Refining a minibinder against a diguanylate cyclase

The starting design is a 68-residue minibinder that lies across a diguanylate cyclase from the Rhizobium/Agrobacterium group.

Target sequence: MLVDVDHFKRINDTYGHPVGDKILATVASIIRANVRRDVFVARVGGEEFALIVEGTAAEEVMTMCERIRRALETTPFKNSRTKVDYGPITISLGICMASDAANSGELYNKADLALYCAKNAGRNCCNVYQDGMQKDFSKSWLIYKN

Starting binder sequence: QSAEELKERLKKKFEKGKAVEKKEILKLLELLFERYREAKKKGKADEFDFILVLIPGENLASIYLSSQ

Here is the predicted structure of the unmutated complex.
């Protein structure tokens, strides 16, 4: 639900939650273990990750992104004290090539758009930016009317 | 200054589990774009192409709330 997701993220970003640091450390470890050492990885803001892959064909990057996605999907997230199992936990990944953007801002925005489309397609998937992608505001209207 | 110097500085933050600001990522991307544009003028754009992958905090925030 786009409204709930946007407010949810803003609330978490605003309040900064050190409890999430253990979860984020696990995600960072999964990412690092599934990429070559020359792939640049950074945590951006409180909760996002950015990867920059140079000198690599898009098909190989897609294979890498799928490997990360599957590794997270199969990782148990279990509280050892309460025995609560929160898994499986999934991620979506948005991908854009520099050749599809004019500058750094546009590249970031297009990767974010591909990510948005991945979430709207059912989540737990990797999506590469393609010309003609746009946010579908008609689904947002349905959520707001309820 | 250089893309390699900025990458190394930001890489150290990741190794320590620290976040970076979006503006630092945008700065790195712009440095890589300068390299890509120069290569494009010389017909070598494929050698300097690069790819950005984003992984959203929204999924991680859902995990975080369900663990409360």
């Amino acid at each position: 639900m786009l409204v709930d997701v946007d407010h949810f993220k803003r609330i978490n970003d605003t309040y900064g939650h050190p409890v999430g640091d253990k979860i984020l450390a696990t995600v960072a470890s999964i990412i690092r273990a599934n990429v070559r050492r020359d792939v640049f990885v950074a945590r951006v803001g409180g909760e996002e990750f950015a990867l920059i892959v140079e000198g690599t064909a898009a098909e190989e990057v897609m294979t890498m992104c799928e490997r990360i996605r599957r590794a997270l999907e199969t990782t148990p997230f279990k509280n050892s004290r309460t025995k609560v199992d929160y898994g499986p936990i999934t991620i979506s990944l948005g991908i854009c090539m520099a050749s599809d953007a004019a500058n750094s801002g546009e590249l970031y925005n297009k990767a974010d758009l591909a990510l948005y489309c991945a979430k709207n397609a059912g989540r737990n998937c990797c999506n590469v930016y393609q010309d003609g992608m746009q946010k579908d505001f008609s689904k947002s209207w349905l959520i707001y009317k309820n | 200054q250089s893309a390699e110097e900025l990458k190394e500085r930001l890489k150290k933050k990741f190794e320590k589990g620290k976040a970076v600001e979006k503006k630092e990522i945008l700065k790195l991307l712009e440095l890589l774009f300068e390299r890509y544009r120069e290569a494009k003028k010389k017909g070598k754009a494929d050698e300097f192409d690069f790819i950005l992958v984003l992984i959203p905090g929204e999924n991680l925030a859902s995990i975080y709330l369900s663990s409360q």

The binder's first two helices cover a largely hydrophobic surface that includes target Phe40, Ile52 and Tyr108. Binder residues 50 to 56 form a strand that runs between target strands, making backbone hydrogen bonds on both sides, and a C-terminal helix follows. All structures and effects here come from a prediction model, and real binding may differ. Each step changes the binder and is compared with the running best, initially the starting design.

The first step combines Y64F and L65P in the C-terminal helix, where Tyr64 touches target Asn12 and Leu65 touches target Phe8. Affinity is expected to stay about the same, so neither is kept. Phe64 meets target Ile11 and Tyr86, while Pro65 has no stable contact. Since proline usually disrupts helices, this end of the binder may contribute little.

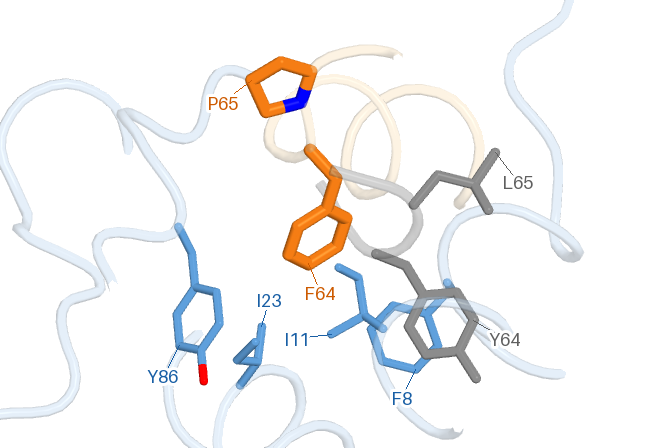
Y64F and L65P near target Phe8, Ile11 and Tyr86, with the old binder overlaid on the new pose, old side chains gray, new ones orange and target residues blue. These views use one predicted model apiece and draw its polar contacts as dashes; the discussion ignores those that don't recur across predictions.

Next comes L52F in the strand, where Leu52 rests against target Leu107, Tyr108 and Ala111. No change in affinity is predicted, and leucine stays. The ring adds target Ala50 and Ile52, but binder Leu54 loses Ala50 and binder Leu32 loses Glu54, so gains and losses may cancel.

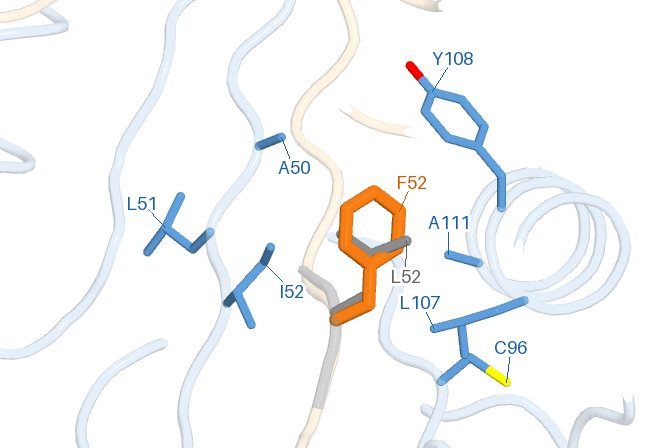
L52F among target Ala50, Ile52, Leu107, Tyr108 and Ala111.

F14L and L54F are tried together. Phe14, in the first helix, contacts target Ala28, Val41, Ala42 and Phe49, while Leu54, in the strand, contacts target Ala50, Tyr108, Ala111 and Asp112. The pair is expected to reduce affinity and is dropped. Leu14 retains only Ala42, whereas Phe54 keeps its neighbors and adds target Leu115, though the second helix loses some contacts. A poorly filled pocket at position 14 is a plausible cause, but neither change is tested alone.

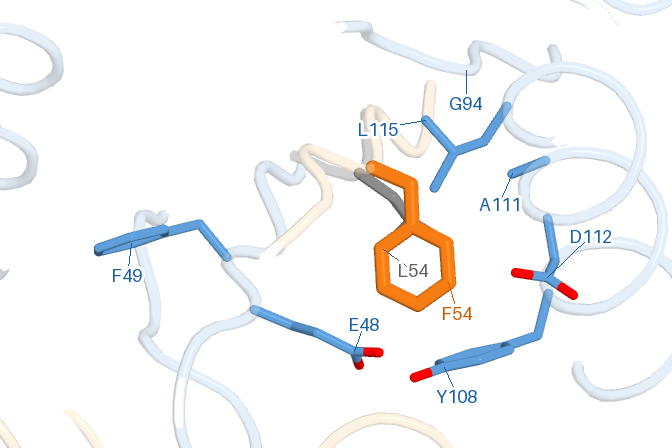
L54F beside target Tyr108, Ala111, Asp112 and Leu115.

Y64F is then tried by itself, removing the hydroxyl from the tyrosine that touches target Asn12. Predicted affinity holds level, and the running best stands. The ring now meets target Ile11, and the hydroxyl appears dispensable.

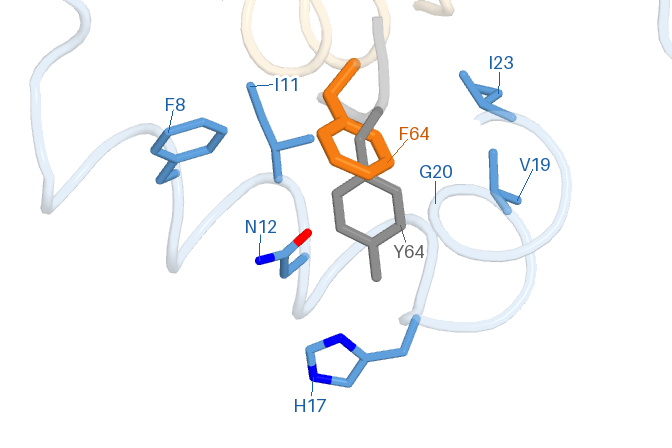
Y64F near target Ile11, Asn12 and His17.

E58D shortens a loop residue that forms a salt bridge with target Lys119. This is expected to leave affinity much as it is, and is not kept. Aspartate preserves the charge and the bridge, which probably explains the tolerance, although binder Leu60 and Ile63 lose their contacts.

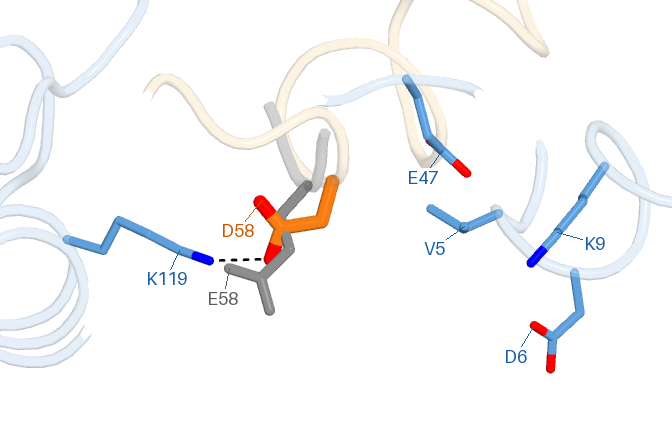
E58D with target Glu47 and Lys119.

The next step pairs D49N with I51T. Asp49, just before the strand, hydrogen-bonds to target Ser99, and Ile51 bonds to the backbone of target Val53 while touching Ala58, Val61 and Met97. Together they are expected to enhance affinity, and both enter the running best. Asn49 keeps the Ser99 bonds and adds a backbone bond to target Gly55. Thr51 gives up Ala58 but keeps the rest. Removing a negative charge near target Glu54 may help, and threonine's branched side chain suits a strand, but the credit cannot be divided.

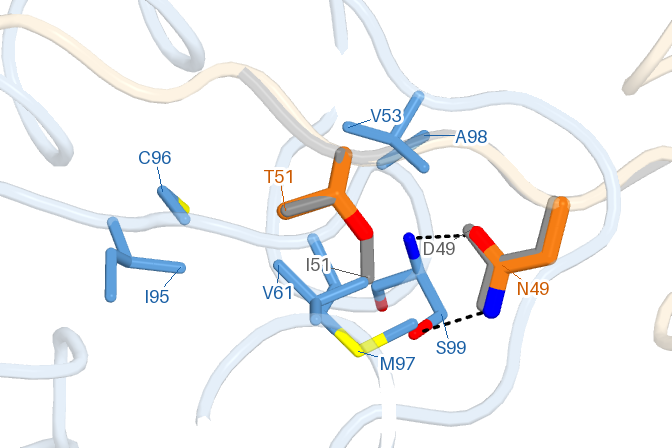
D49N and I51T near target Val53, Val61, Met97 and Ser99.

V53F enlarges a strand residue nestled against target Cys65, Leu93 and Ile95. The model predicts reduced affinity, so valine remains. The ring loses Leu93 and reaches toward target Val61 and Met64. It touches more of the target, but probably crowds a space suited to a compact side chain.

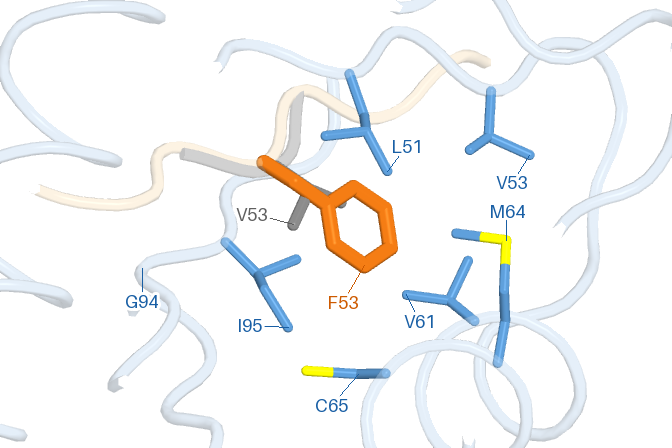
V53F among target Leu51, Val61, Met64, Cys65 and Ile95.

In the second helix, L29Y replaces a leucine touching target Ile52, Ser104 and Leu107. Affinity is expected to be similar, and the change is set aside. Tyr29 retains only Ile52. Binder Lys22 and Ile25 lose target Tyr108, while binder Val20 gains Ala42 and Val44, suggesting a compensating shift.

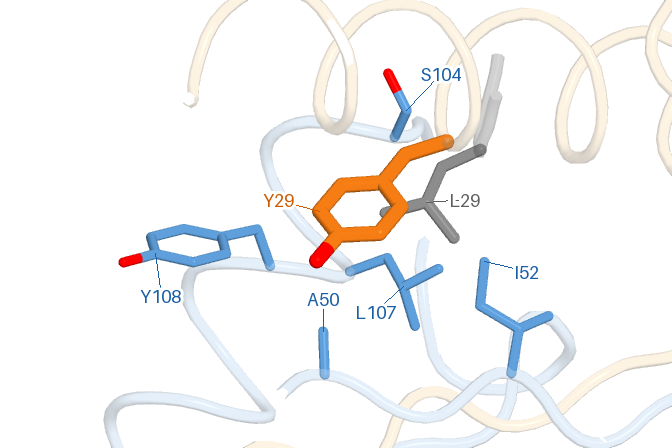
L29Y near target Ile52, Ser104, Leu107 and Tyr108.

F50I and Y64W come together. Phe50 opens the strand against target Glu54, Ala98 and Leu107, and Tyr64 now lacks a consistent partner. With no shift in affinity predicted, both are left out. Ile50 keeps only Ala98, including the backbone bond, and Trp64 grazes target Asn12. At position 50, the backbone pairing may matter more than the ring.

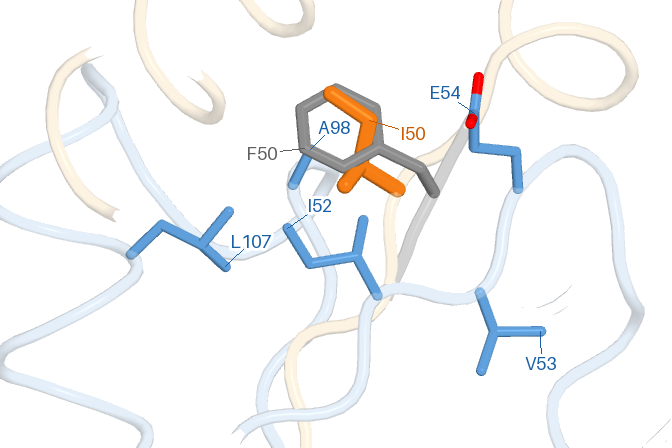
F50I beside target Glu54, Ala98 and Leu107.

L54E is combined with I63N. Leu54 lies against target Ala50, Tyr108, Ala111 and Asp112, while Ile63, in the C-terminal helix, has no regular contact. The pair is expected to have little effect on affinity and is not adopted. Asn63 finds no partner either. Glu54 keeps its backbone bond to target Gly94 and adds a hydrogen bond to the Asp112 backbone, perhaps offsetting repulsion from the acidic target Glu48 and Asp112.

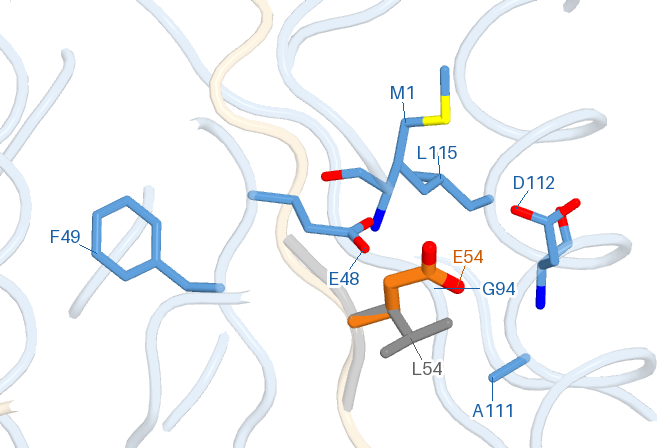
L54E near target Glu48, Asp112 and Leu115.

L32A and T51I follow. Leu32, in the second helix, leans on target Glu54, and Thr51 touches target Val61 and Met97. This combination is expected to reduce affinity, so the running best stands. Ala32 only brushes Glu54. Ile51 regains target Ala58, but binder Asn49 loses a hydrogen bond to Ser99. The result fits a preference for threonine at 51, though trimming Leu32 could equally be responsible.

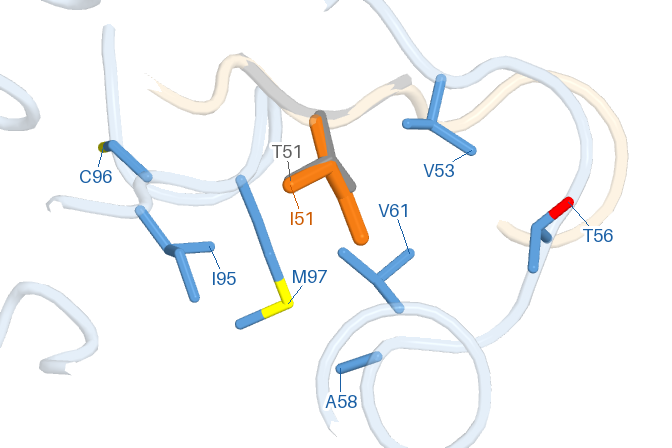
T51I among target Val53, Ala58, Val61 and Met97.

Another step joins K7W and L65Y. Lys7, in the first helix, touches target Phe40 and forms a salt bridge with target Glu54, while Leu65 now has no lasting contact. Expected affinity is about equal, and neither change stays. Trp7 lies against both Phe40 and Glu54, so its broad ring may make up for the lost bridge. Tyr65 remains unengaged.

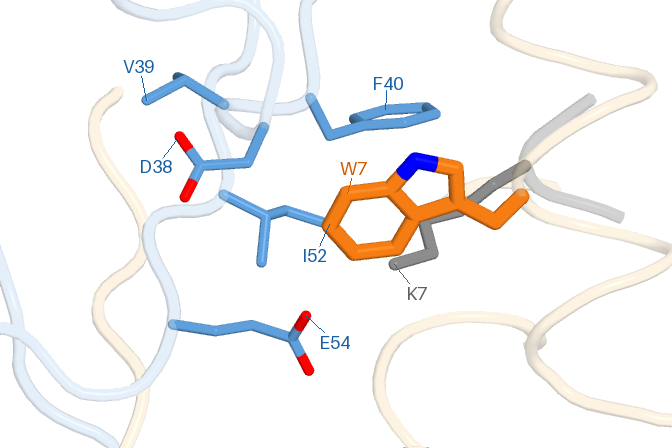
K7W beside target Phe40 and Glu54.

P56Y changes a residue at the far end of the strand, where proline touches only target Leu115. It is expected to enhance affinity and joins the running best. Tyr56 keeps Leu115, reaches target Glu47, Glu48 and Lys119, and forms a backbone hydrogen bond with target Ser92. Proline has no backbone NH to donate, so replacing it probably extends the strand pairing while the ring covers more surface.

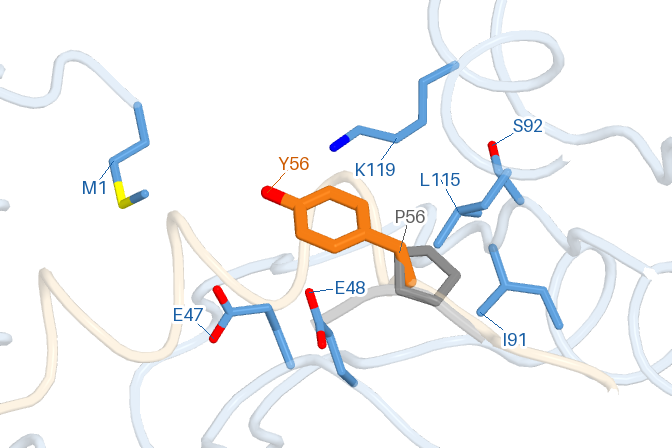
P56Y with target Glu47, Glu48, Ser92, Leu115 and Lys119.

F33R alters a second-helix residue that lies along target Ala98, Ala101 to Ser104, and Leu107. The prediction is for essentially unchanged affinity, and phenylalanine is retained. Arg33 hydrogen-bonds to the backbone of Ala98, Ala101 and Ala102, apparently trading hydrophobic contact for polar bonds of similar value.

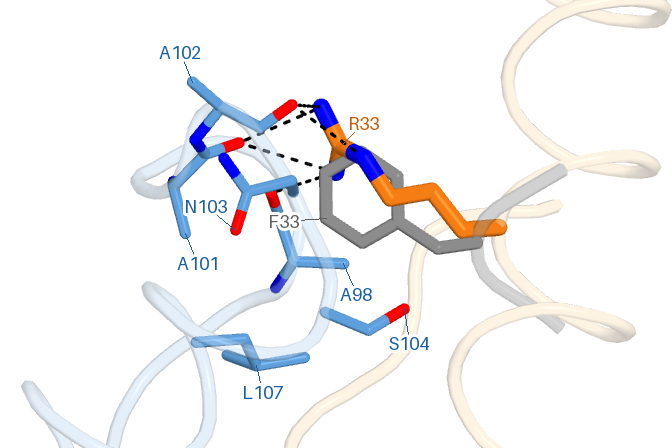
F33R along target Ala98, Ala101, Ala102 and Asn103.

S67N changes a residue near the C-terminus that skims target Asn12, Gly16, His17 and Gly20. Affinity is not expected to move, so serine stays. Asn67 makes similarly faint contacts, now including target Asp21, which are probably too loose to matter.

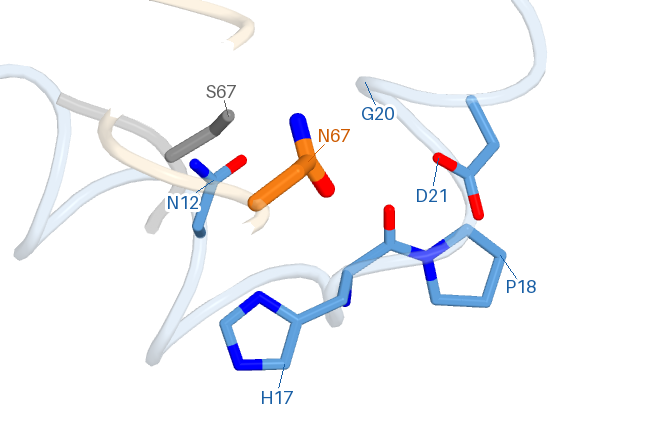
S67N near target Asn12, His17, Gly20 and Asp21, with the old binder overlaid on the new pose.

F33W puts a larger ring in place of the phenylalanine lying between target Ala98 and Leu107. Comparable affinity is predicted, and the change is not kept. Trp33 covers the same loop but loses Leu107. As with arginine, this patch seems to accept a different large side chain without rewarding it.

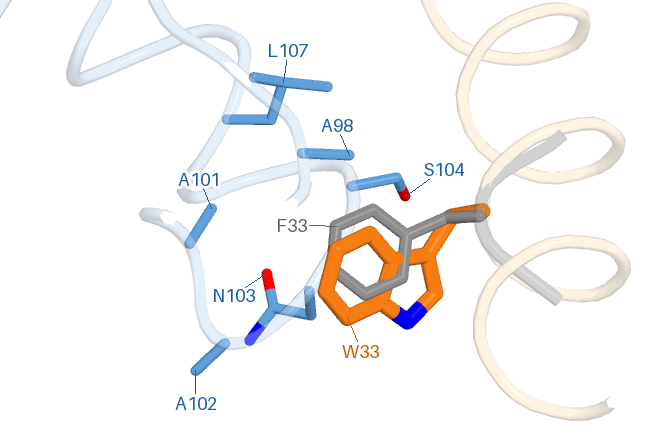
F33W near target Ala98, Ala102, Ser104 and Leu107.

The best design overall carries D49N, I51T and P56Y. It is expected to have far higher affinity than the starting design, and its interface is predicted with confidence.

Final binder sequence: QSAEELKERLKKKFEKGKAVEKKEILKLLELLFERYREAKKKGKADEFNFTLVLIYGENLASIYLSSQ

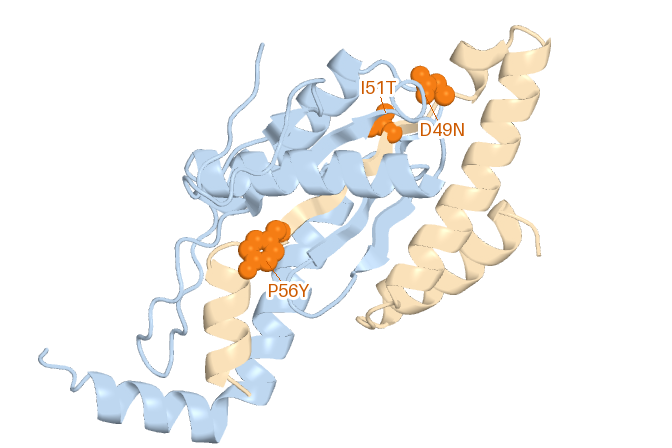
The final complex, with the target pale blue, the binder pale orange and the side chains that differ from the start as orange spheres.

For this target, the predictions favor a binder strand with backbone bonds along its length, from target Gly55 and Ala98 at one end to Glu47 and Ser92 at the other. On the binder, they favor Asn49 and Thr51 as a pair, a compact hydrophobic residue at 53, and tyrosine over proline at 56. Leucine suffices at 52 and 54, facing the target helix around Tyr108.

The binder's first two helices supply hydrophobic cover, with Leu10, Ile25 and Leu28 over target Phe40 and the Phe14 ring beside target Phe49. Phe14 and Leu32 are prudent to keep, although the predicted losses on shrinking them came in paired changes. Position 33 accepts several large side chains, and the changes tried in the C-terminal helix bring no predicted gain. The clearest things to avoid are a bulky ring at 53 and a proline that cuts the strand pairing short.